A tryptophan on an exposed β-strand is the landmark of this site on syc1174_c, an uncharacterized lipoprotein from Synechococcus sp. Beside the strand runs a helix with a largely nonpolar face that ends in an arginine.

Target sequence: CAVGGYAGDALPLARAIASVSDRLITHPNVMNGASLYWPLPNVAYVEGYALDRFAAGDWQLQPVHCNRIGLLLDAAIEPELRIRHQQVAEAAQATLGLSVTAAVITDAPLGVTLRQADSGSTWGTIDRPDSLLRAADQLLKAGCEAIAVIARFPDDPGAIALQDYRQGQGVDPLAGAEAVISHLIVREFQVPCAHAPALQPLPLDASISPRSAAEELGHTFLPCVLAGLSRAPRYRSATESIAESIRPESVDVVIAPETAIGGPGILHWAARGIPILAVAENRSTLDLRPVDLGVPVQHLQTHLEAVGWLAAYKAGLDPAALSPGDRRLSYLNHSVQQATSG

The starting design is a 90-residue minibinder: SIEELKKLAEEIAKKLAEELAKELGVKVEVEVMVGGRRVFILIGVTVDGKRKLHFMVVEFDDPEKLAEEIKEKIEELLKELKEELEKKLE

The predicted pose of the binder on its target:
């Protein structure tokens, strides 16, 4: 079992890792395109807050066959755009075999605002987080087991940052706000949750990064969210007795970008003594600045090395055996080495 | 260290939020989360039983710069919250 994080659409990486793993646990940014184009039966989506609770040992994961998904629609969504999202959900149900069993429109506009500071940080507000939580509660009481949130985001949330992301630079300025929304739901209700922002269609851009374009091909951002939620494992307290659950003790390897090594989840994994593969690849800057966190990780340059590492590990090899050079014995008593000079 | 940065951010956010709550007489709740290269600062403000959520997402690529930036961004956010709340309470 491997747990990994990765920004942007990573379908080729997810396929490669899944092919050499019994199970891969990851979050929505890694699985966005993968769920639409290439189903990966041994890969499970887990929301970021839940990943942290899992790593901490507070939660265990219960695999599911199929979740009953509820749609949580922001009252601020315009009628035409709401119909578009309804059609996408119904199409996903019909063509992917998903179960989208209920929808709720919030009792007030959520009032999501976003702006980009000159320093590049994203600021925002949610005017009615209570309305969000009430809508989620209604879906759960109707029997939904996972929640797809569709909040109306500003169409131009600091256009320079979004444009940079569409050109393959920086990070998605919407992803942080999406994480806040899913965080609120998962923390409150302990159910799988993902967010697909409601935006007017983005303009055509001949120079768009193919990875960014892949996220836009779903007509909206909703289809990949639904695909990921359909088989997302349920979050259960670690103290419950659940047959065939996934526990943090069953995780063999963690794969993360070098820039993510400082997160609380990584520190929990390091404390458990399992291998942590820190991958340098996928940096978009000229100056890489590794963070010295005192965490013992295996530094790798490329994701191909991570795949090779996993393949060797799964085969029962010490992956160090594949490195060039000889490994020498270390004697615990130095006098043996000195005695041979006679 | 990222764990040291998280603690610093939490201490700064809690201290400033308590000052704001005392000055304006409102309920303020703070949570700080670090994930990967992002810091999520969540500030819930309750006025007359209505809770509004303010948040900031900060990217970081240098721990020393990030510590300074976190402090500055929390102070900016709380300053803006103070100004906004003072207008509503008038």

Every structure and outcome here comes from computation, and none from an experiment. The binder's third strand pairs with the target backbone at Thr122, Gly124 and Ile126, its sheet covers the neighbouring helix, and its second helix meets that tryptophan, target Trp123. Each variant is built on the best design so far, the template, and compared with it. All changes are in the binder.

## Variant 1: Met33 and Phe55

For this binder, asparagine in place of Met33 with tyrosine in place of Phe55 is predicted to hinder binding. Phe55, on the third strand, sits among target Leu114, Ala177 and Val180. Tyrosine gives up Leu114 and hydrogen-bonds to the backbone of target Thr113, and the binder shifts. On the first strand, residue 33 leaves target His183. The hydroxyl may fit poorly in this nonpolar pocket, though the two changes are not separated here. Neither is kept.

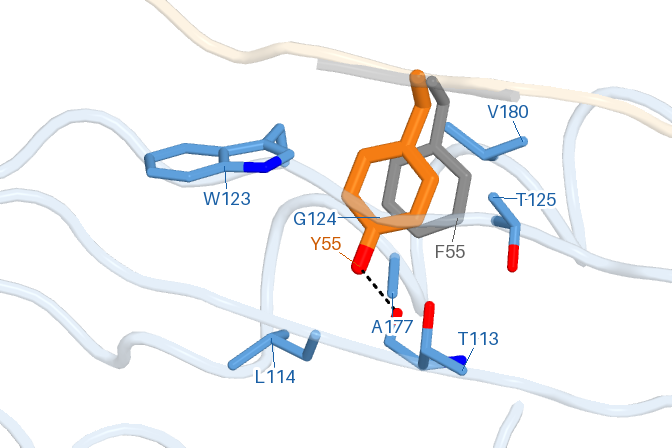
Tyrosine (orange) in place of Phe55 (gray), with target residues in blue, including Thr113, Leu114, Ala177 and Val180. Each close-up shows one of several predicted models, with close polar atoms joined by dashes; a bond that most other predictions lack is treated as absent in the text.

## Variant 2: Lys52 and Phe55

The predicted interaction suffers badly with tyrosine in place of Lys52 and arginine in place of Phe55. In the template, Lys52 on the third strand forms a salt bridge with target Asp127. The variant cannot be placed reliably, so its contacts are unknown. Burying a charge in the Phe55 pocket is plausibly costly, but so is removing the salt bridge. The template stands.

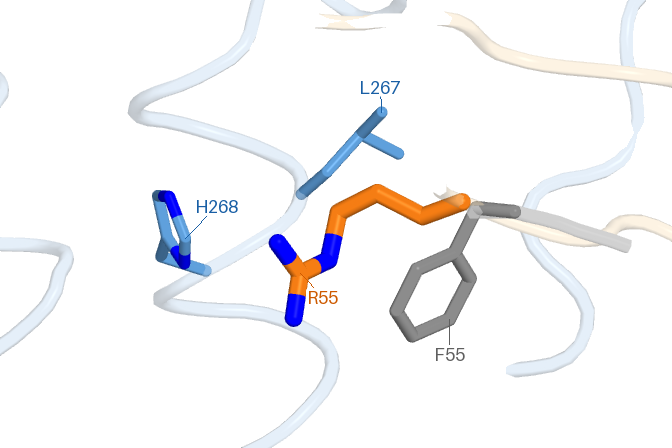
Arginine in place of Phe55, with the old binder laid onto the new pose and target Leu267 and His268 drawn.

## Variant 3: Met33 and Arg51

When asparagine in place of Met33 and tyrosine in place of Arg51 enter the template, predicted binding holds steady. Arg51, on the third strand, lies near the like charge of target Arg187, whereas tyrosine rests on target Pro129. Asn33 only grazes target His183, where methionine packed. A gain and a loss may cancel, or both may be small. The pair is not kept, but it casts suspicion on Tyr55 in the first variant.

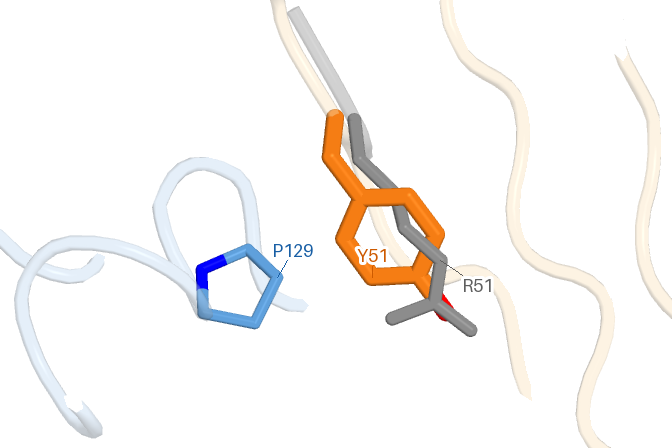
Tyrosine in place of Arg51, with target Pro129.

## Variant 4: Met33 and Arg37

Threonine in place of Met33 with asparagine in place of Arg37 helps this binder's predicted binding. Threonine keeps the contact with target His183. In the following loop, Arg37 only skims target Val171 and Thr259, while the shorter asparagine settles against target Ala260. The binder shifts, bringing its Ile2 onto target Pro264 and its Gly36 backbone into hydrogen bonds with target Gly48 and Asp52. The benefit may come from this reseating, and neither change can be credited alone. This becomes the template.

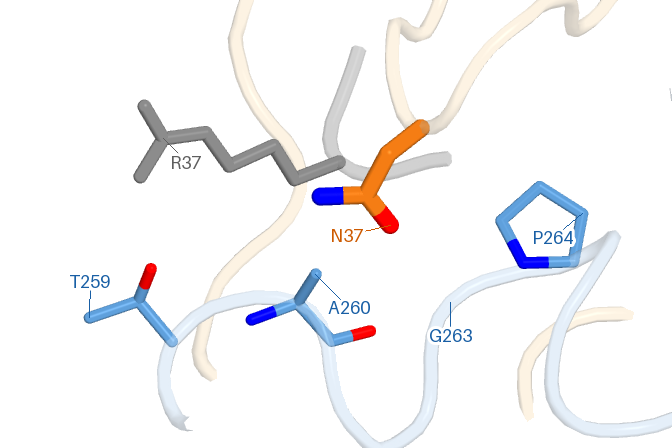
Asparagine in place of Arg37, with the old binder laid onto the new pose beside target Thr259, Ala260, Gly263 and Pro264.

## Variant 5: Gly44 and His54

The modelled interaction benefits greatly from phenylalanine in place of Gly44 and threonine in place of His54. Gly44, on the second strand, has no lasting contact, but the new ring reaches target Pro129 and Leu184. On the third strand, threonine lies against target Thr125 just as histidine does. Binder Glu31 also gains a hydrogen bond to target His183, although the recent loop contacts disappear. Filling a nonpolar gap seems the likeliest explanation, but the ring is never tested alone. Both changes carry forward.

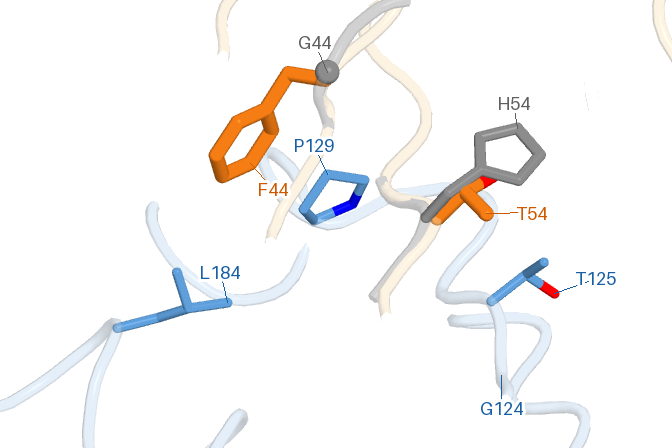
Phenylalanine in place of Gly44 and threonine in place of His54, with target Gly124, Thr125, Pro129 and Leu184.

## Variant 6: Gly35

When glutamate is introduced in place of Gly35, predicted binding declines. This first-strand glycine lightly brushes target Asp52. Glutamate finds a hydrogen bond to target His183, but binder Val57 loses its backbone pairing with target Thr122, and binder Glu80 its salt bridge with target Arg115. Those losses may outweigh the new bond, and glycine stays.

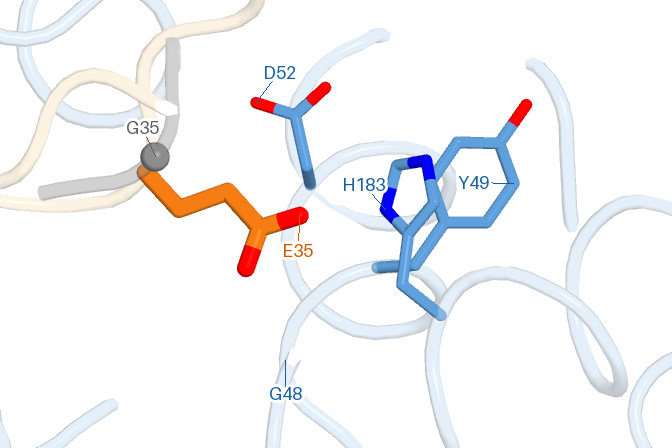
Glutamate in place of Gly35, with target Gly48, Tyr49, Asp52 and His183.

## Variant 7: Lys73

For this binder, methionine in place of Lys73 is expected to hinder binding. From the second helix, lysine donates a hydrogen bond to target Ser119. Methionine cannot, and it scarcely reaches target Trp123. Further along the helix, binder Glu80 lets go of target Arg115 and Trp123, so the helix seems less well seated. The change is dropped.

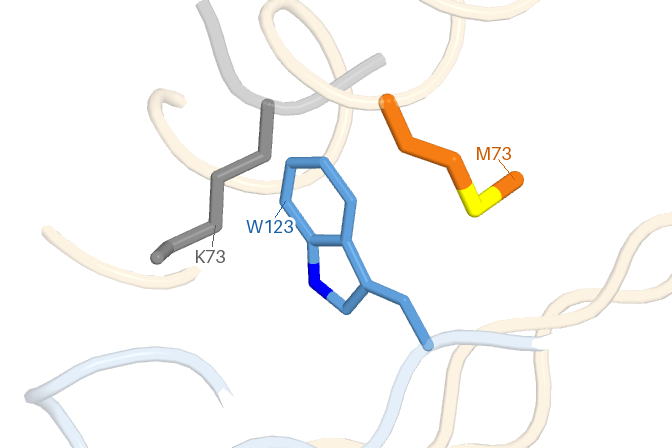
Methionine in place of Lys73, with the old binder laid onto the new pose and target Trp123 drawn.

## Variant 8: Gly35

The computed interaction suffers with aspartate in place of Gly35. Where glycine makes almost no contact, aspartate hydrogen-bonds to target His27 and His183, but it also approaches the negative charge of target Glu47. The binder moves, and its Glu31 loses the bond to target His183. Both acids fare worse despite new hydrogen bonds, suggesting that added bulk or negative charge is unwelcome here. The template is unchanged.

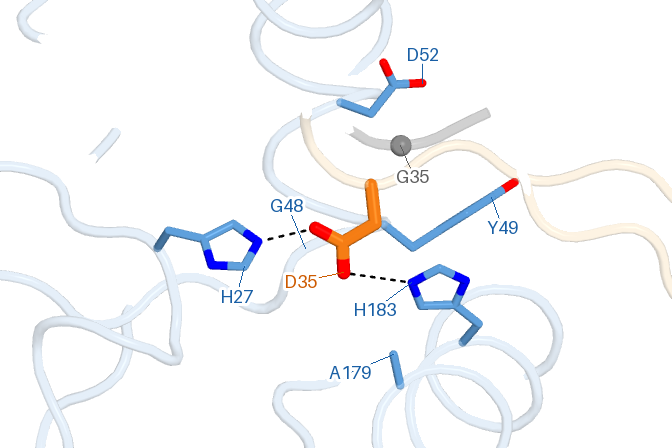
Aspartate in place of Gly35, with target residues including His27, Gly48, Asp52 and His183.

## Variant 9: Ile2

When the template takes histidine in place of Ile2, modelled binding declines. At the start of the first helix, isoleucine lies over target Gly262, Gly263 and Pro264. Histidine keeps the proline and reaches target Leu267 but leaves the glycines, and binder Glu31 again loses its hydrogen bond. An aliphatic side chain may suit this surface better than a polar ring. Isoleucine remains.

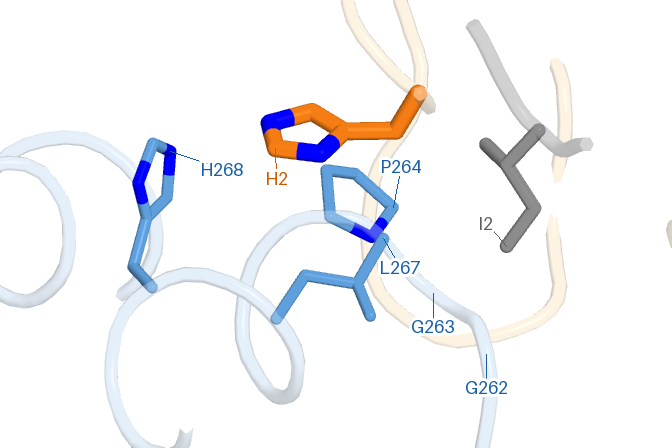
Histidine in place of Ile2, with target Gly262, Gly263, Pro264, Leu267 and His268.

## Variant 10: Lys73

Valine in place of Lys73 hinders this binder's predicted binding. It trades the hydrogen bond to target Ser119 for packing against target Trp123, while binder Glu80 comes off that ring. Touching the tryptophan is apparently not enough, and a β-branched residue may also sit poorly in the helix. Valine is not kept.

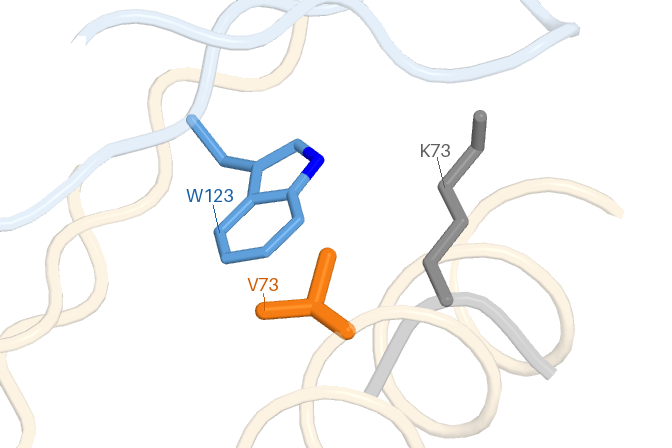
Valine in place of Lys73, with the old binder laid onto the new pose beside target Trp123.

## Variant 11: Lys73

The predicted interaction benefits slightly from leucine in place of Lys73. Leucine also forfeits the hydrogen bond, making only glancing contact with target Ser119 and Trp123. Here, though, binder Glu80 keeps its contacts, and binder Val58 gains one with target Ser121. Leucine may preserve the seating of the helix better than methionine or valine, but its own contacts do not explain the small gain. This becomes the template.

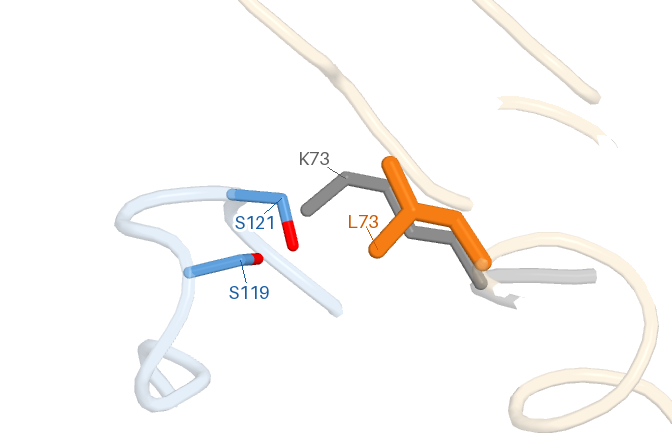
Leucine in place of Lys73, with target Ser119 and Ser121.

## Variant 12: Glu31 and Val34

When tryptophan in place of Glu31 and phenylalanine in place of Val34 are introduced, computed binding holds steady. Both lie on the first strand. Glutamate's hydrogen bond to target His183 and salt bridge with target Arg187 give way to ring packing against those residues and target Tyr49. Phenylalanine meets target Pro264 as valine does. The extra packing may merely repay the lost polar bonds, and the template stays.

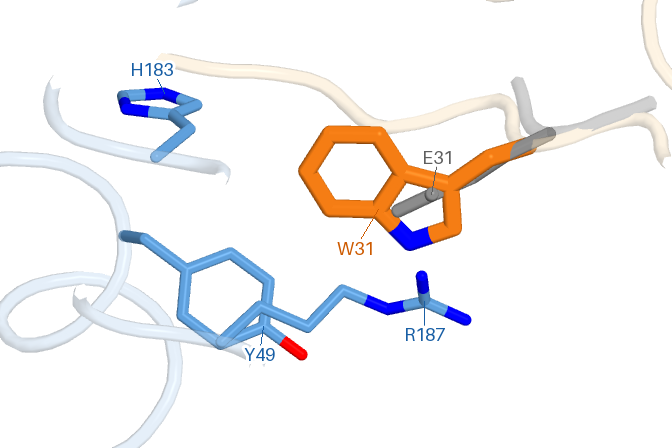
Tryptophan in place of Glu31, with target Tyr49, His183 and Arg187.

## Variant 13: Val57

For this binder, asparagine in place of Val57 is predicted to hinder binding. The third strand still pairs with target Thr122, but the packing against target Gly176 disappears and the binder shifts. A glycine leaves a flat patch on a helix, which valine probably covers better than a polar amide. Valine is retained.

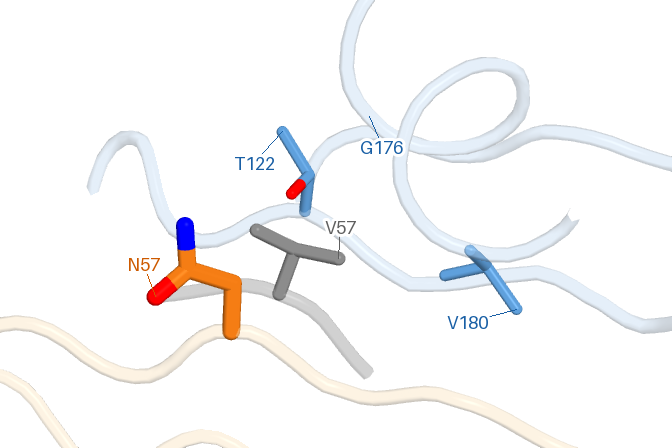
Asparagine in place of Val57, with target Thr122, Gly176 and Val180.

## Variant 14: Phe55

The modelled interaction suffers severely with asparagine in place of Phe55. Asparagine keeps the backbone pairing with target Gly124 and even adds a side-chain hydrogen bond to it, yet abandons target Leu114, Thr125, Ala177 and Val180. This single change suggests that filling the pocket with a nonpolar group is what counts, consistent with the tyrosine and arginine variants. Phenylalanine stays.

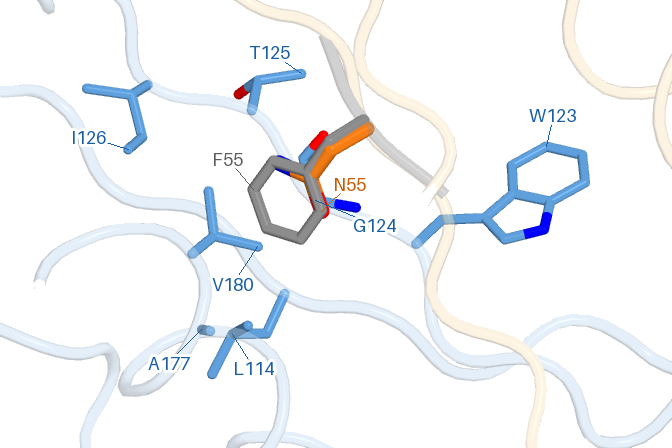
Asparagine in place of Phe55, with target residues including Leu114, Gly124, Ala177 and Val180.

## What the target asks of a binder

The best design overall is variant 11, predicted to bind far better than the start. It carries Thr33, Asn37, Phe44, Thr54 and Leu73.

Its sequence: SIEELKKLAEEIAKKLAEELAKELGVKVEVEVTVGGNRVFILIFVTVDGKRKLTFMVVEFDDPEKLAEEIKELIEELLKELKEELEKKLE

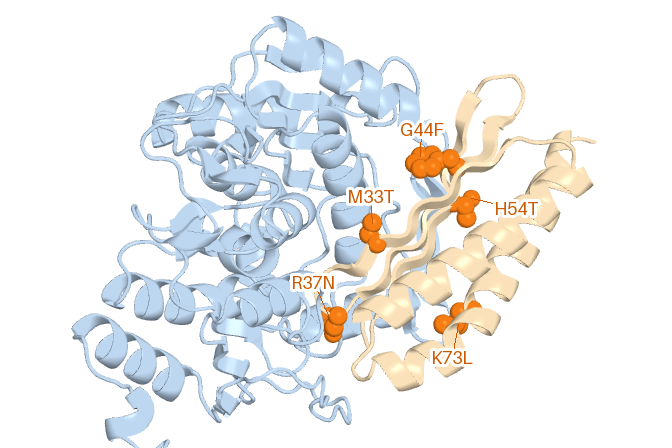
The whole final complex, with the target pale blue, the binder pale orange and side chains that differ from the start as orange spheres.

The predictions favor a binder strand that pairs through Leu53, Phe55 and Val57 with target Ile126, Gly124 and Thr122, backed by nonpolar side chains. Binder Phe55 is the clearest requirement, with valine at 57 covering target Gly176 and isoleucine at 2 near target Gly262. The largest gain comes with binder Phe44 over target Pro129 and Leu184, introduced together with Thr54.

Around that core, binder Lys52 and Glu80 form salt bridges with target Asp127 and Arg115, and the second helix covers target Trp123. Binder Thr33 and Asn37 are favored as a pair, positions 31 and 34 together tolerate aromatics, and position 73 narrowly prefers leucine to lysine while disfavoring methionine and valine. The predictions advise against polar or charged groups at binder position 55, asparagine at 57, histidine at 2 and acids at 35, even where the new side chain offers a hydrogen bond.